Designing a nanobody against an HxlR family transcriptional regulator

The target, an HxlR family transcriptional regulator from Bacteroidota: MATQVKLSSSNAYNLTVLAASCNVNDILKAISPRWKMQILCKISSGTSQFSRLKDLFPTLSDQILGKRLAELVTEELVIKKQVPGTVPLQTSYIATPKGMALMEIMDQLHEWGEKEW

The starting nanobody, numbered sequentially rather than by an antibody scheme: EVQLLESGGGEVQPGGSLRLSCAASGFTLSGDPTSWYRQAPGKQREWVSTINPDGVTVYAESVKGRFTISRDNAKNTLYLQMSSLRAEDTAVYYCAKYDYSGSSGSGSFRWYWGQGTLVTVKP

Modelled complex:
């Protein structure tokens, strides 16, 4: 006893229009994970190393910090680069122009929230 | 007051080299990320390279291996050494700093740009 729900042509069209006009919700979902924007903020201010970032967020596990950094790199908000000549090999994280632009938007949202919220 | 002043632009033949300078005042280059951007006529401004406070450098793919970003902390001056120049490198080059102070409840973002220096690669 299985039921399939089939969208009508009108419903399929409406969902297409909504998806095209609701991209903001997808962006908000991508930036909302705990610590993610705070980590980007510290990277954009010049904190570039995993150990330094961990010191700034003392309750943040290595696993979660690593996950947030990977997300930031995959989304091109941050570039991951090896520091030549270091032993052990050190990784440096650097904000991209996309990441810097996002931080400007987040600051505007913060300012708006302080005035209106 | 943060100020950035570019210099060193000019005309150069394809395959040639040029070094751009950016004199910074109002902040120390060793304390903040600083970058080069460029804008060709009719195009969007594009990122070229960044140097972080720890000295790590990154480059746009289009310039990797040809351009080198560096700084002189004693002179508080940012450099872009350009070599193997091509016609598509013709642009106005800007140095830039992004300032963020938002860890307290009254932070703000601000871009600081120089006025730019023109680089022309003649065919």
């Amino acid at each position: 006893m299985a039921t399939q729900v089939k969208l009508s042509s009108s419903n399929a069209y409406n969902l297409t229009v909504l998806a095209a006009s609701c991209n903001v919700n997808d962006i908000l979902k991508a930036i909302s994970p705990r610590w993610k924007m705070q980590i980007l903020c510290k990277i954009s201010s010049g904190t570039s190393q995993f150990s330094r970032l961990k010191d700034l967020f003392p309750t943040l596990s290595d696993q979660i910090l690593g996950k947030r950094l990977a997300e930031l790199v995959t989304e091109e908000l941050v570039i991951k680069k090896q520091v030549p000549g270091t032993v052990p090999l050190q990784t440096s994280y650097i904000a991209t122009p996309k990441g810097m632009a996002l931080m400007e938007i987040m600051d505007q949202l913060h300012e708006w929230g302080e005035k209106e919220w | 007051e943060v100020q950035l002043l570019e210099s060193g632009g000019g005309e150069v033949q394809p395959g040639g080299s040029l070094r751009l300078s950016c004199a910074a005042s109002g902040f120390t280059l060793s304390g903040d990320p600083t970058s080069w951007y460029r804008q060709a006529p009719g195009k969007q401004r594009e990122w070229v390279s960044t140097i972080n406070p720890d000295g790590v450098t990154v480059y746009a793919e289009s310039v990797k291996g040809r351009f080198t970003i560096s700084r002189d902390n004693a002179k508080n001056t940012l450099y872009l050494q350009m070599s193997s120049l091509r016609a598509e490198d013709t642009a106005v080059y800007y140095c830039a700093k992004y300032d963020y102070s938002g860890s307290s409840g009254s932070g703000s973002f601000r871009w600081y740009w120089g006025q730019g220096t023109l680089v022309t690669v003649k065919p």

All structures and outcomes here are computed predictions, and none has been measured.

1. What impact do the replacements D32S and P53A have on the starting binder's predicted binding strength? It increases greatly. In CDR1, Ser32 brushes target Ser45 and Gly46, where Asp32 had no lasting contact. In CDR2, Ala53 touches target Gly46 more lightly than proline did, while binder Asn52 gains hydrogen bonds to target Ser92 and the Tyr93 backbone. Removing the rigid proline may let the loop settle, though either replacement could be responsible. This design becomes the template, the running best on which trials build.

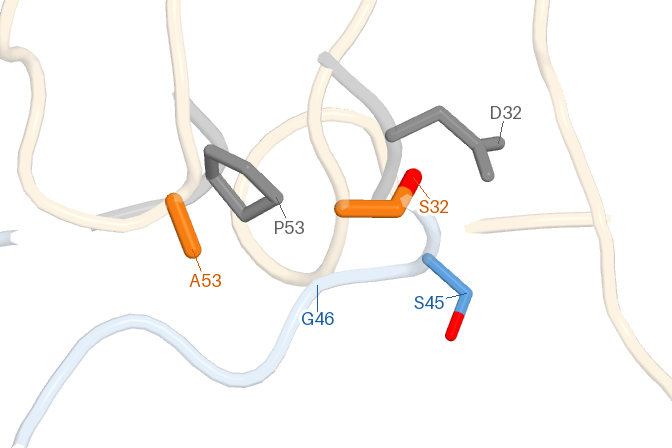
P53A and D32S beside target Ser45 and Gly46, with old side chains gray, new ones orange and target residues blue. Throughout, dashed lines are the polar contacts of just the one model drawn; the description keeps to bonds found in a majority of the models.

2. Do Y98G and S103T hurt predicted binding? No, it is essentially unchanged, and the template stays. In CDR3, Tyr98 rested against target Ser44, Met100 and Met103, a patch that glycine only skims. Binder position 103 loses a faint touch on target Lys42. The ring at binder position 98 looks well placed, yet it appears dispensable here.

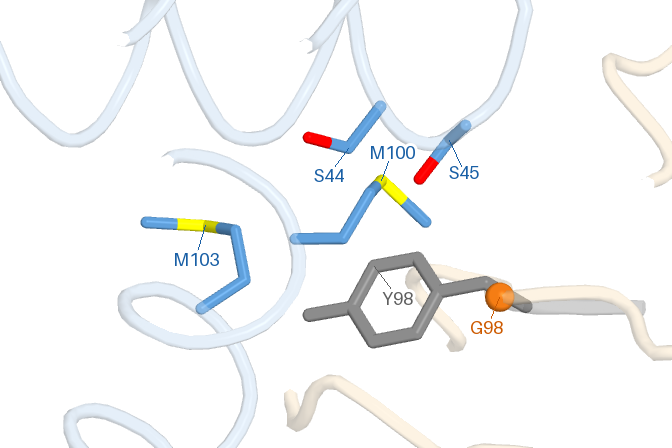
Y98G with target Ser44, Ser45, Met100 and Met103.

3. Do V58E and G102Y reduce how well the binder is predicted to hold onto the target? Yes, sharply, and neither is kept. Binder Val58 lay against target Ile94, whereas glutamate meets target Ile79 and forms a salt bridge with Lys81. In CDR3, Tyr102 loses glycine's backbone hydrogen bond to target Lys42. A charge may be unwelcome beside the isoleucines, or tyrosine may distort the loop; the trial cannot separate these.

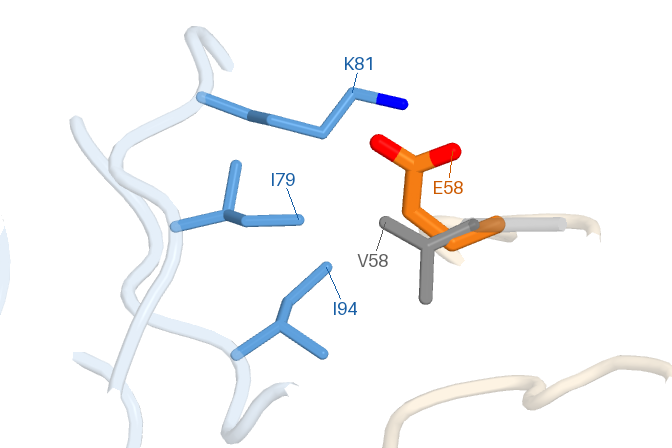
V58E near target Ile79, Lys81 and Ile94.

4. How do T50V, F109R and W111N affect modelled binding strength? It falls steeply, so the template stands. Binder Arg109 forms a salt bridge with target Asp107 but gives up phenylalanine's contacts with Cys41 and Met103. Binder Asn111 only grazes target Glu104, where tryptophan made a hydrogen bond and also covered Met100. In CDR2, Val50 eases away from target Ile94. Lost nonpolar contact plausibly outweighs the new charge pair.

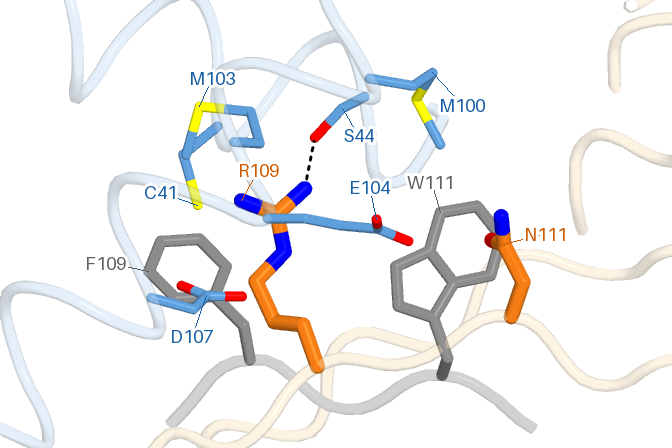
F109R and W111N facing target Cys41, Met100, Met103, Glu104 and Asp107.

5. Are S32A and V56E expected to hurt binding? Yes, badly, and both are dropped. Binder Ser32 lightly touched target Ser45 and Gly46, and binder Val56 leaned on target Lys81 and Val83. The variant cannot be placed reliably, so there are no new contacts to read. Glutamate may suit valine's partly nonpolar site poorly despite the nearby lysine, but that is conjecture.

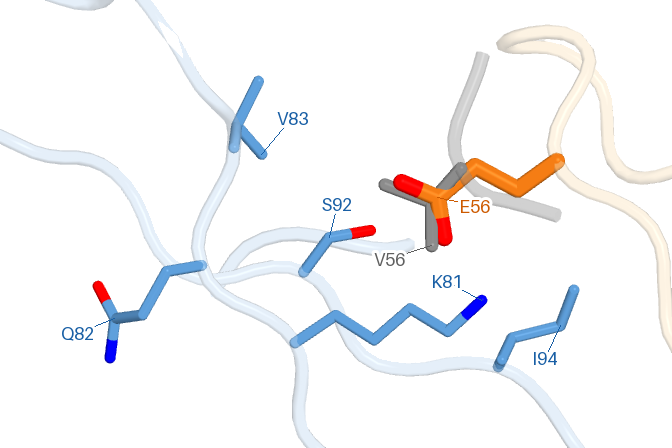
V56E with target Lys81, Val83 and Ile94.

6. Do N52I, D54I and S103Y loosen the predicted hold? Yes, greatly, and the template is retained. The CDR2 isoleucines still touch the target, but their side chains cannot form hydrogen bonds. Gone are those from binder Asn52 to target Ser92 and Tyr93, and from binder Asp54 to target Ser48, Gln49 and Ser92. Binder Tyr103 newly reaches target Cys41 and Met106, which apparently cannot make up for that polar network.

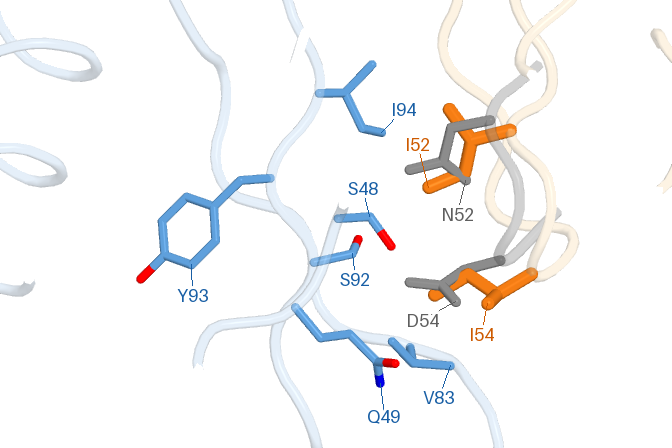
D54I and N52I beside target Ser48, Gln49, Ser92, Tyr93 and Ile94.

7. What do N52T and W111V do to computed binding strength? It decreases greatly, and neither is carried forward. No trustworthy arrangement of the complex emerges. Judging from the template, threonine may be too short to reproduce binder Asn52's hydrogen bonds to target Ser92 and Tyr93, and valine may not reach target Met100 and Glu104 as tryptophan did.

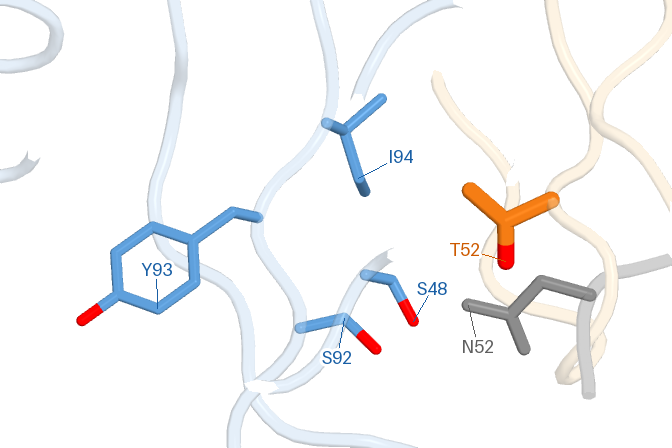
N52T with target Ser48, Ser92, Tyr93 and Ile94.

8. Does V58L hurt predicted binding? No, it helps, and Leu58 joins the template. Leucine keeps valine's contact with target Ile94 and extends to Ile79, while binder Val56 also comes to rest on target Ile94. Because this replacement stands alone, the credit is clear. A longer hydrocarbon side chain probably fills the space over these strand isoleucines better, without the charge that glutamate brought.

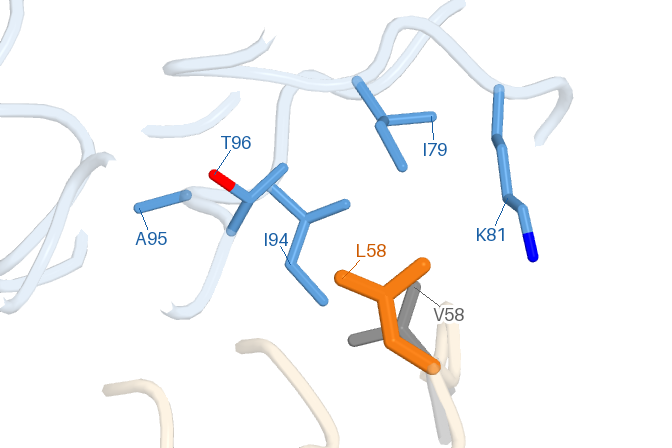
V58L beside target Ile79, Lys81 and Ile94.

9. Do G31R, T50I and A53T reduce the modelled hold on the target? Yes, the hold is reduced, and the template stays. Binder Thr53 gains a hydrogen bond to the backbone of target Gly46, but binder Arg31 finds no stable partner, and Ile50 meets target Ile94 less fully than threonine did. Binder Asn52 also loses its hydrogen bonds, suggesting that bulkier neighbours can disturb a residue that is itself unchanged.

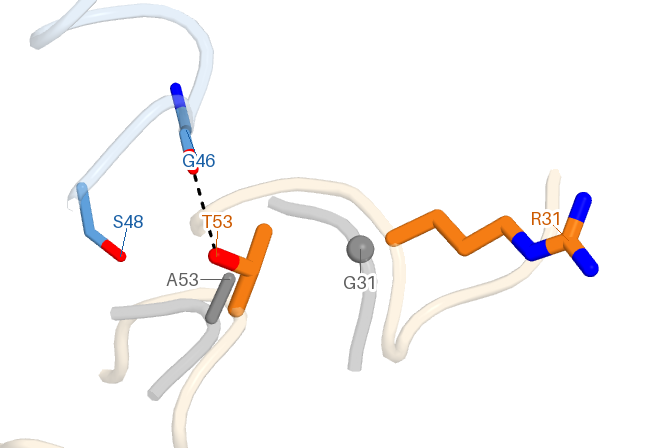
A53T and G31R near target Gly46 and Ser48.

10. What is the impact of Y98F on predicted binding strength? It is about the same, so the template keeps tyrosine. Without its hydroxyl, the ring still sits against target Ser44, Met100 and Met103 and adds Ser45, while binder Phe109 picks up target His110. As glycine suggested earlier, this position seems tolerant.

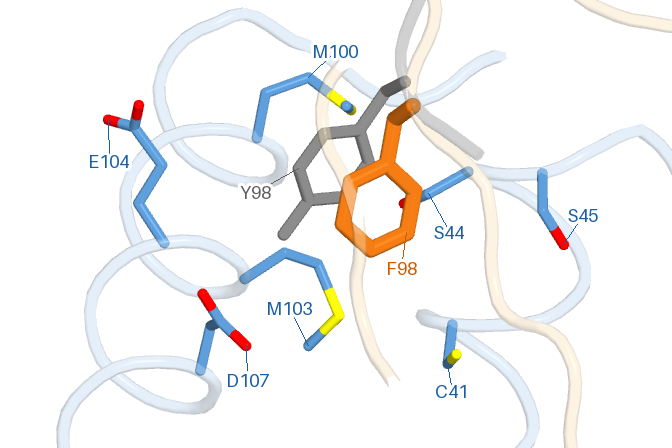
Y98F among target Ser44, Ser45, Met100 and Met103.

11. Do Y100N and G107R hurt computed binding? No, it hardly moves, and neither is adopted. These CDR3 positions had no persistent contacts. Now binder Asn100 meets target Cys41 and binder Arg107 lies against target His110, while binder Phe109 loses its own contact with target Cys41. The gains and the loss may cancel, or each may matter little.

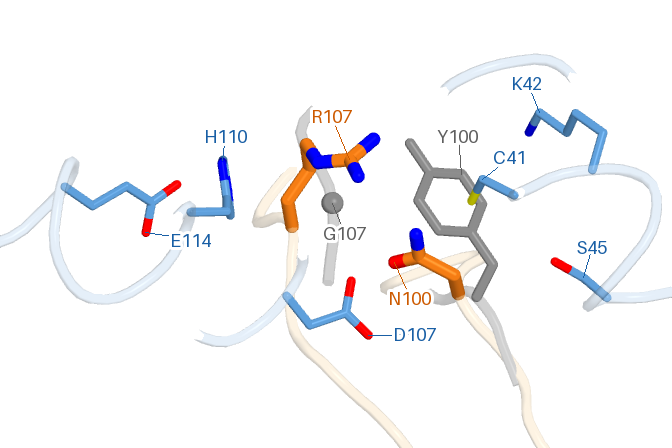
Y100N and G107R with target Cys41, Lys42 and His110.

12. Does Y100W weaken the predicted grip on the target? No, the grip is essentially unaffected, and the template remains. Neither tyrosine nor tryptophan at this CDR3 position engages the target steadily, so the larger ring presumably buries little extra surface.

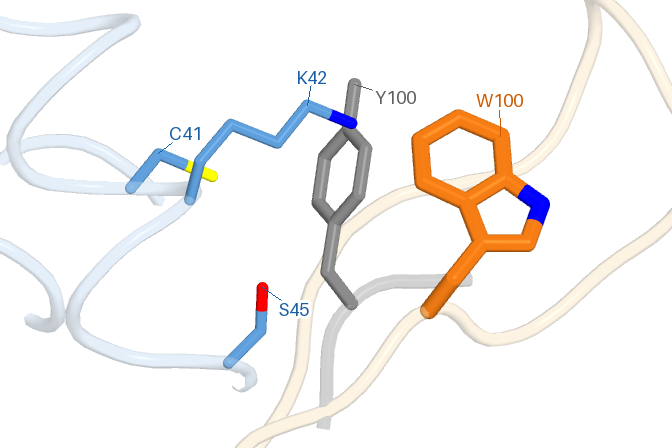
Y100W near target Cys41, Lys42 and Ser45.

13. How do G31T, P33Q and Y98F change expected binding strength? It increases, and all three enter the template. In CDR1, Pro33 lay against target Ser45 and Gly46, whereas the longer, polar Gln33 hydrogen bonds to the backbone of target Ala95. Binder Thr31, like glycine before it, only skims the target. In CDR3, Phe98 adds target Cys41 and the Tyr100 backbone bonds to target Ser45. Since Y98F alone changed little, the CDR1 replacements are the likelier cause, though neither is isolated.

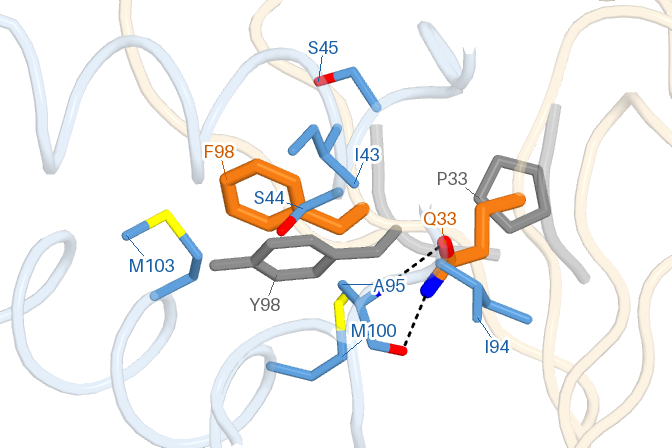
Y98F and P33Q with target Ser44, Ser45, Ala95, Met100 and Met103.

14. Do D99L, S106G and W111M hurt modelled binding? No, it is much as before, and the template is unchanged. Binder Met111 keeps tryptophan's contact with target Met100 and also meets Glu104, although binder Phe98 slips off target Met100. Binder position 99 still just brushes target Ser45, and position 106 stays free. A long nonpolar chain may supply what asparagine and valine lacked at binder position 111.

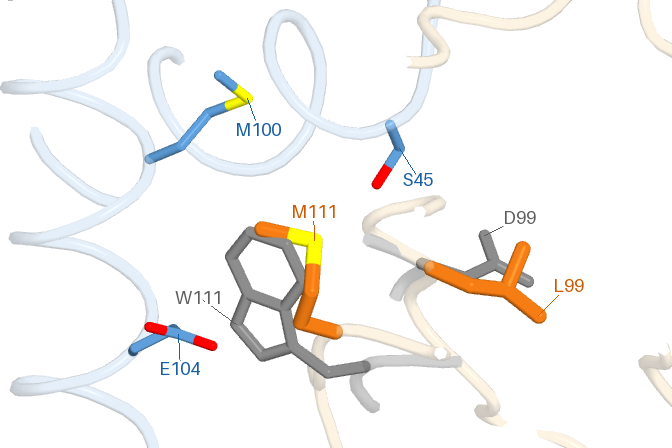
W111M and D99L beside target Ser45, Met100 and Glu104.

15. Do D99L and G102T lessen the computed hold? No, it stays about level, and neither is kept. Binder Leu99 grazes target Ser45 just as aspartate did, and position 102 has no lasting contact as either glycine or threonine. Both sites seem peripheral in this template, and a new contact between binder Trp111 and target Glu104 brings no evident benefit.

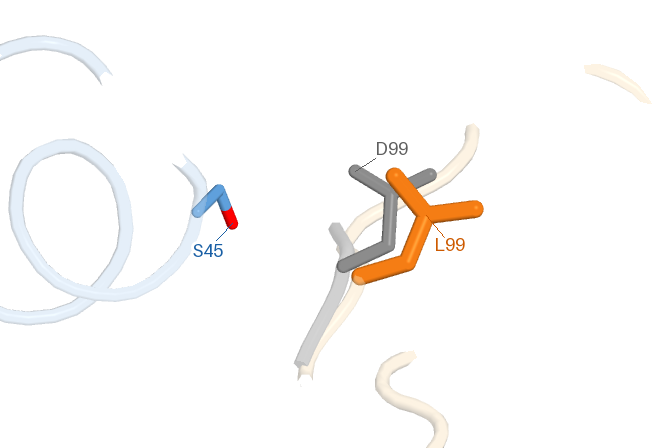
D99L next to target Ser45.

16. What effect do G102T and G107T have on predicted binding strength? Practically none, so the template stands. Binder Thr102 again finds no partner. Binder Thr107, unlike glycine, rests against target His110 and bonds to it through its own backbone. The contacts do not explain why this addition earns nothing.

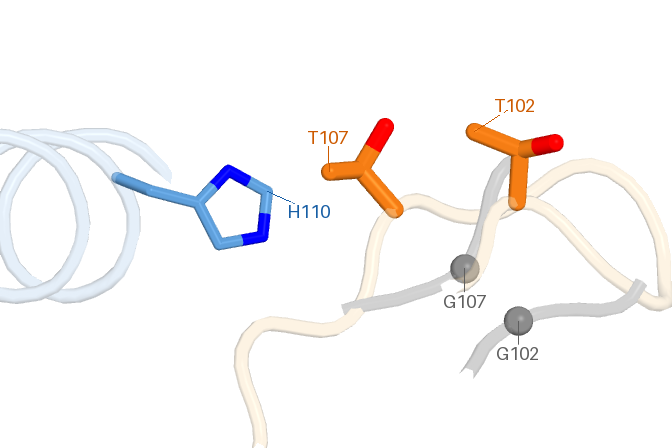
G107T and G102T with target His110.

17. Are T50R and D54G predicted to hurt binding? Yes, severely, and both are discarded. The variant's position on the target is uncertain, so only the old contacts offer clues. Glycine removes the binder Asp54 side chain, which sat among hydrogen bonds to target Ser48, Gln49 and Ser92. Arginine puts a long, charged group where binder Thr50 met target Ile94. Either could unseat CDR2.

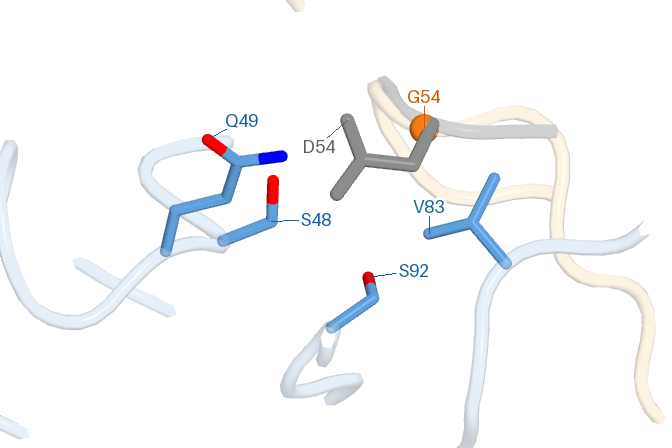
D54G, laid onto the earlier design's pose, with target Ser48, Gln49, Val83 and Ser92.

The best design overall is the template from trial 13, predicted to bind far better than the starting nanobody. It carries G31T, D32S, P33Q, P53A, V58L and Y98F.

Its sequence: EVQLLESGGGEVQPGGSLRLSCAASGFTLSTSQTSWYRQAPGKQREWVSTINADGVTLYAESVKGRFTISRDNAKNTLYLQMSSLRAEDTAVYYCAKFDYSGSSGSGSFRWYWGQGTLVTVKP

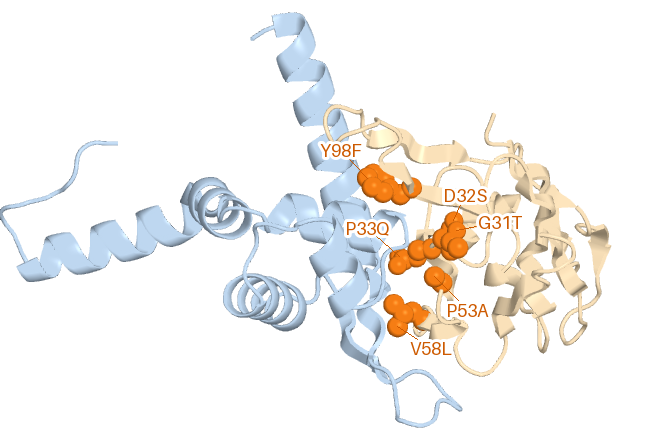
The whole final complex, with the target pale blue, the binder pale orange and side chains that differ from the start as orange spheres.

So what does this target want from a binder? The predictions favor a CDR2 that pairs polar and nonpolar contacts. Binder Asn52 and Asp54 supply hydrogen bonds to the patch formed by target Ser48, Gln49, Ser92 and the Tyr93 backbone. Uncharged binder Thr50, Val56 and Leu58 gather around target Ile94, with leucine also reaching Ile79. Small binder residues at 32 and 53, and a glutamine at 33 that reaches the target Ala95 backbone, belong to the favored combinations.

Along the target's helices, the predictions favor binder Phe109 against target Cys41, Met106, Asp107 and His110, and a large nonpolar residue at binder position 111 over target Met100. From the framework, Trp47 rests on target Pro97 and Arg45 pairs with target Glu104, though neither was varied. Binder positions 98, 99, 100, 106 and 107 tolerate the replacements tried.

The predictions disfavor designs that strip the CDR2 hydrogen bonds, put charges at binder positions 50, 56 or 58, or make 109 and 111 polar, although those warnings all come from combined replacements. A new salt bridge or hydrogen bond elsewhere does not by itself mean stronger predicted binding.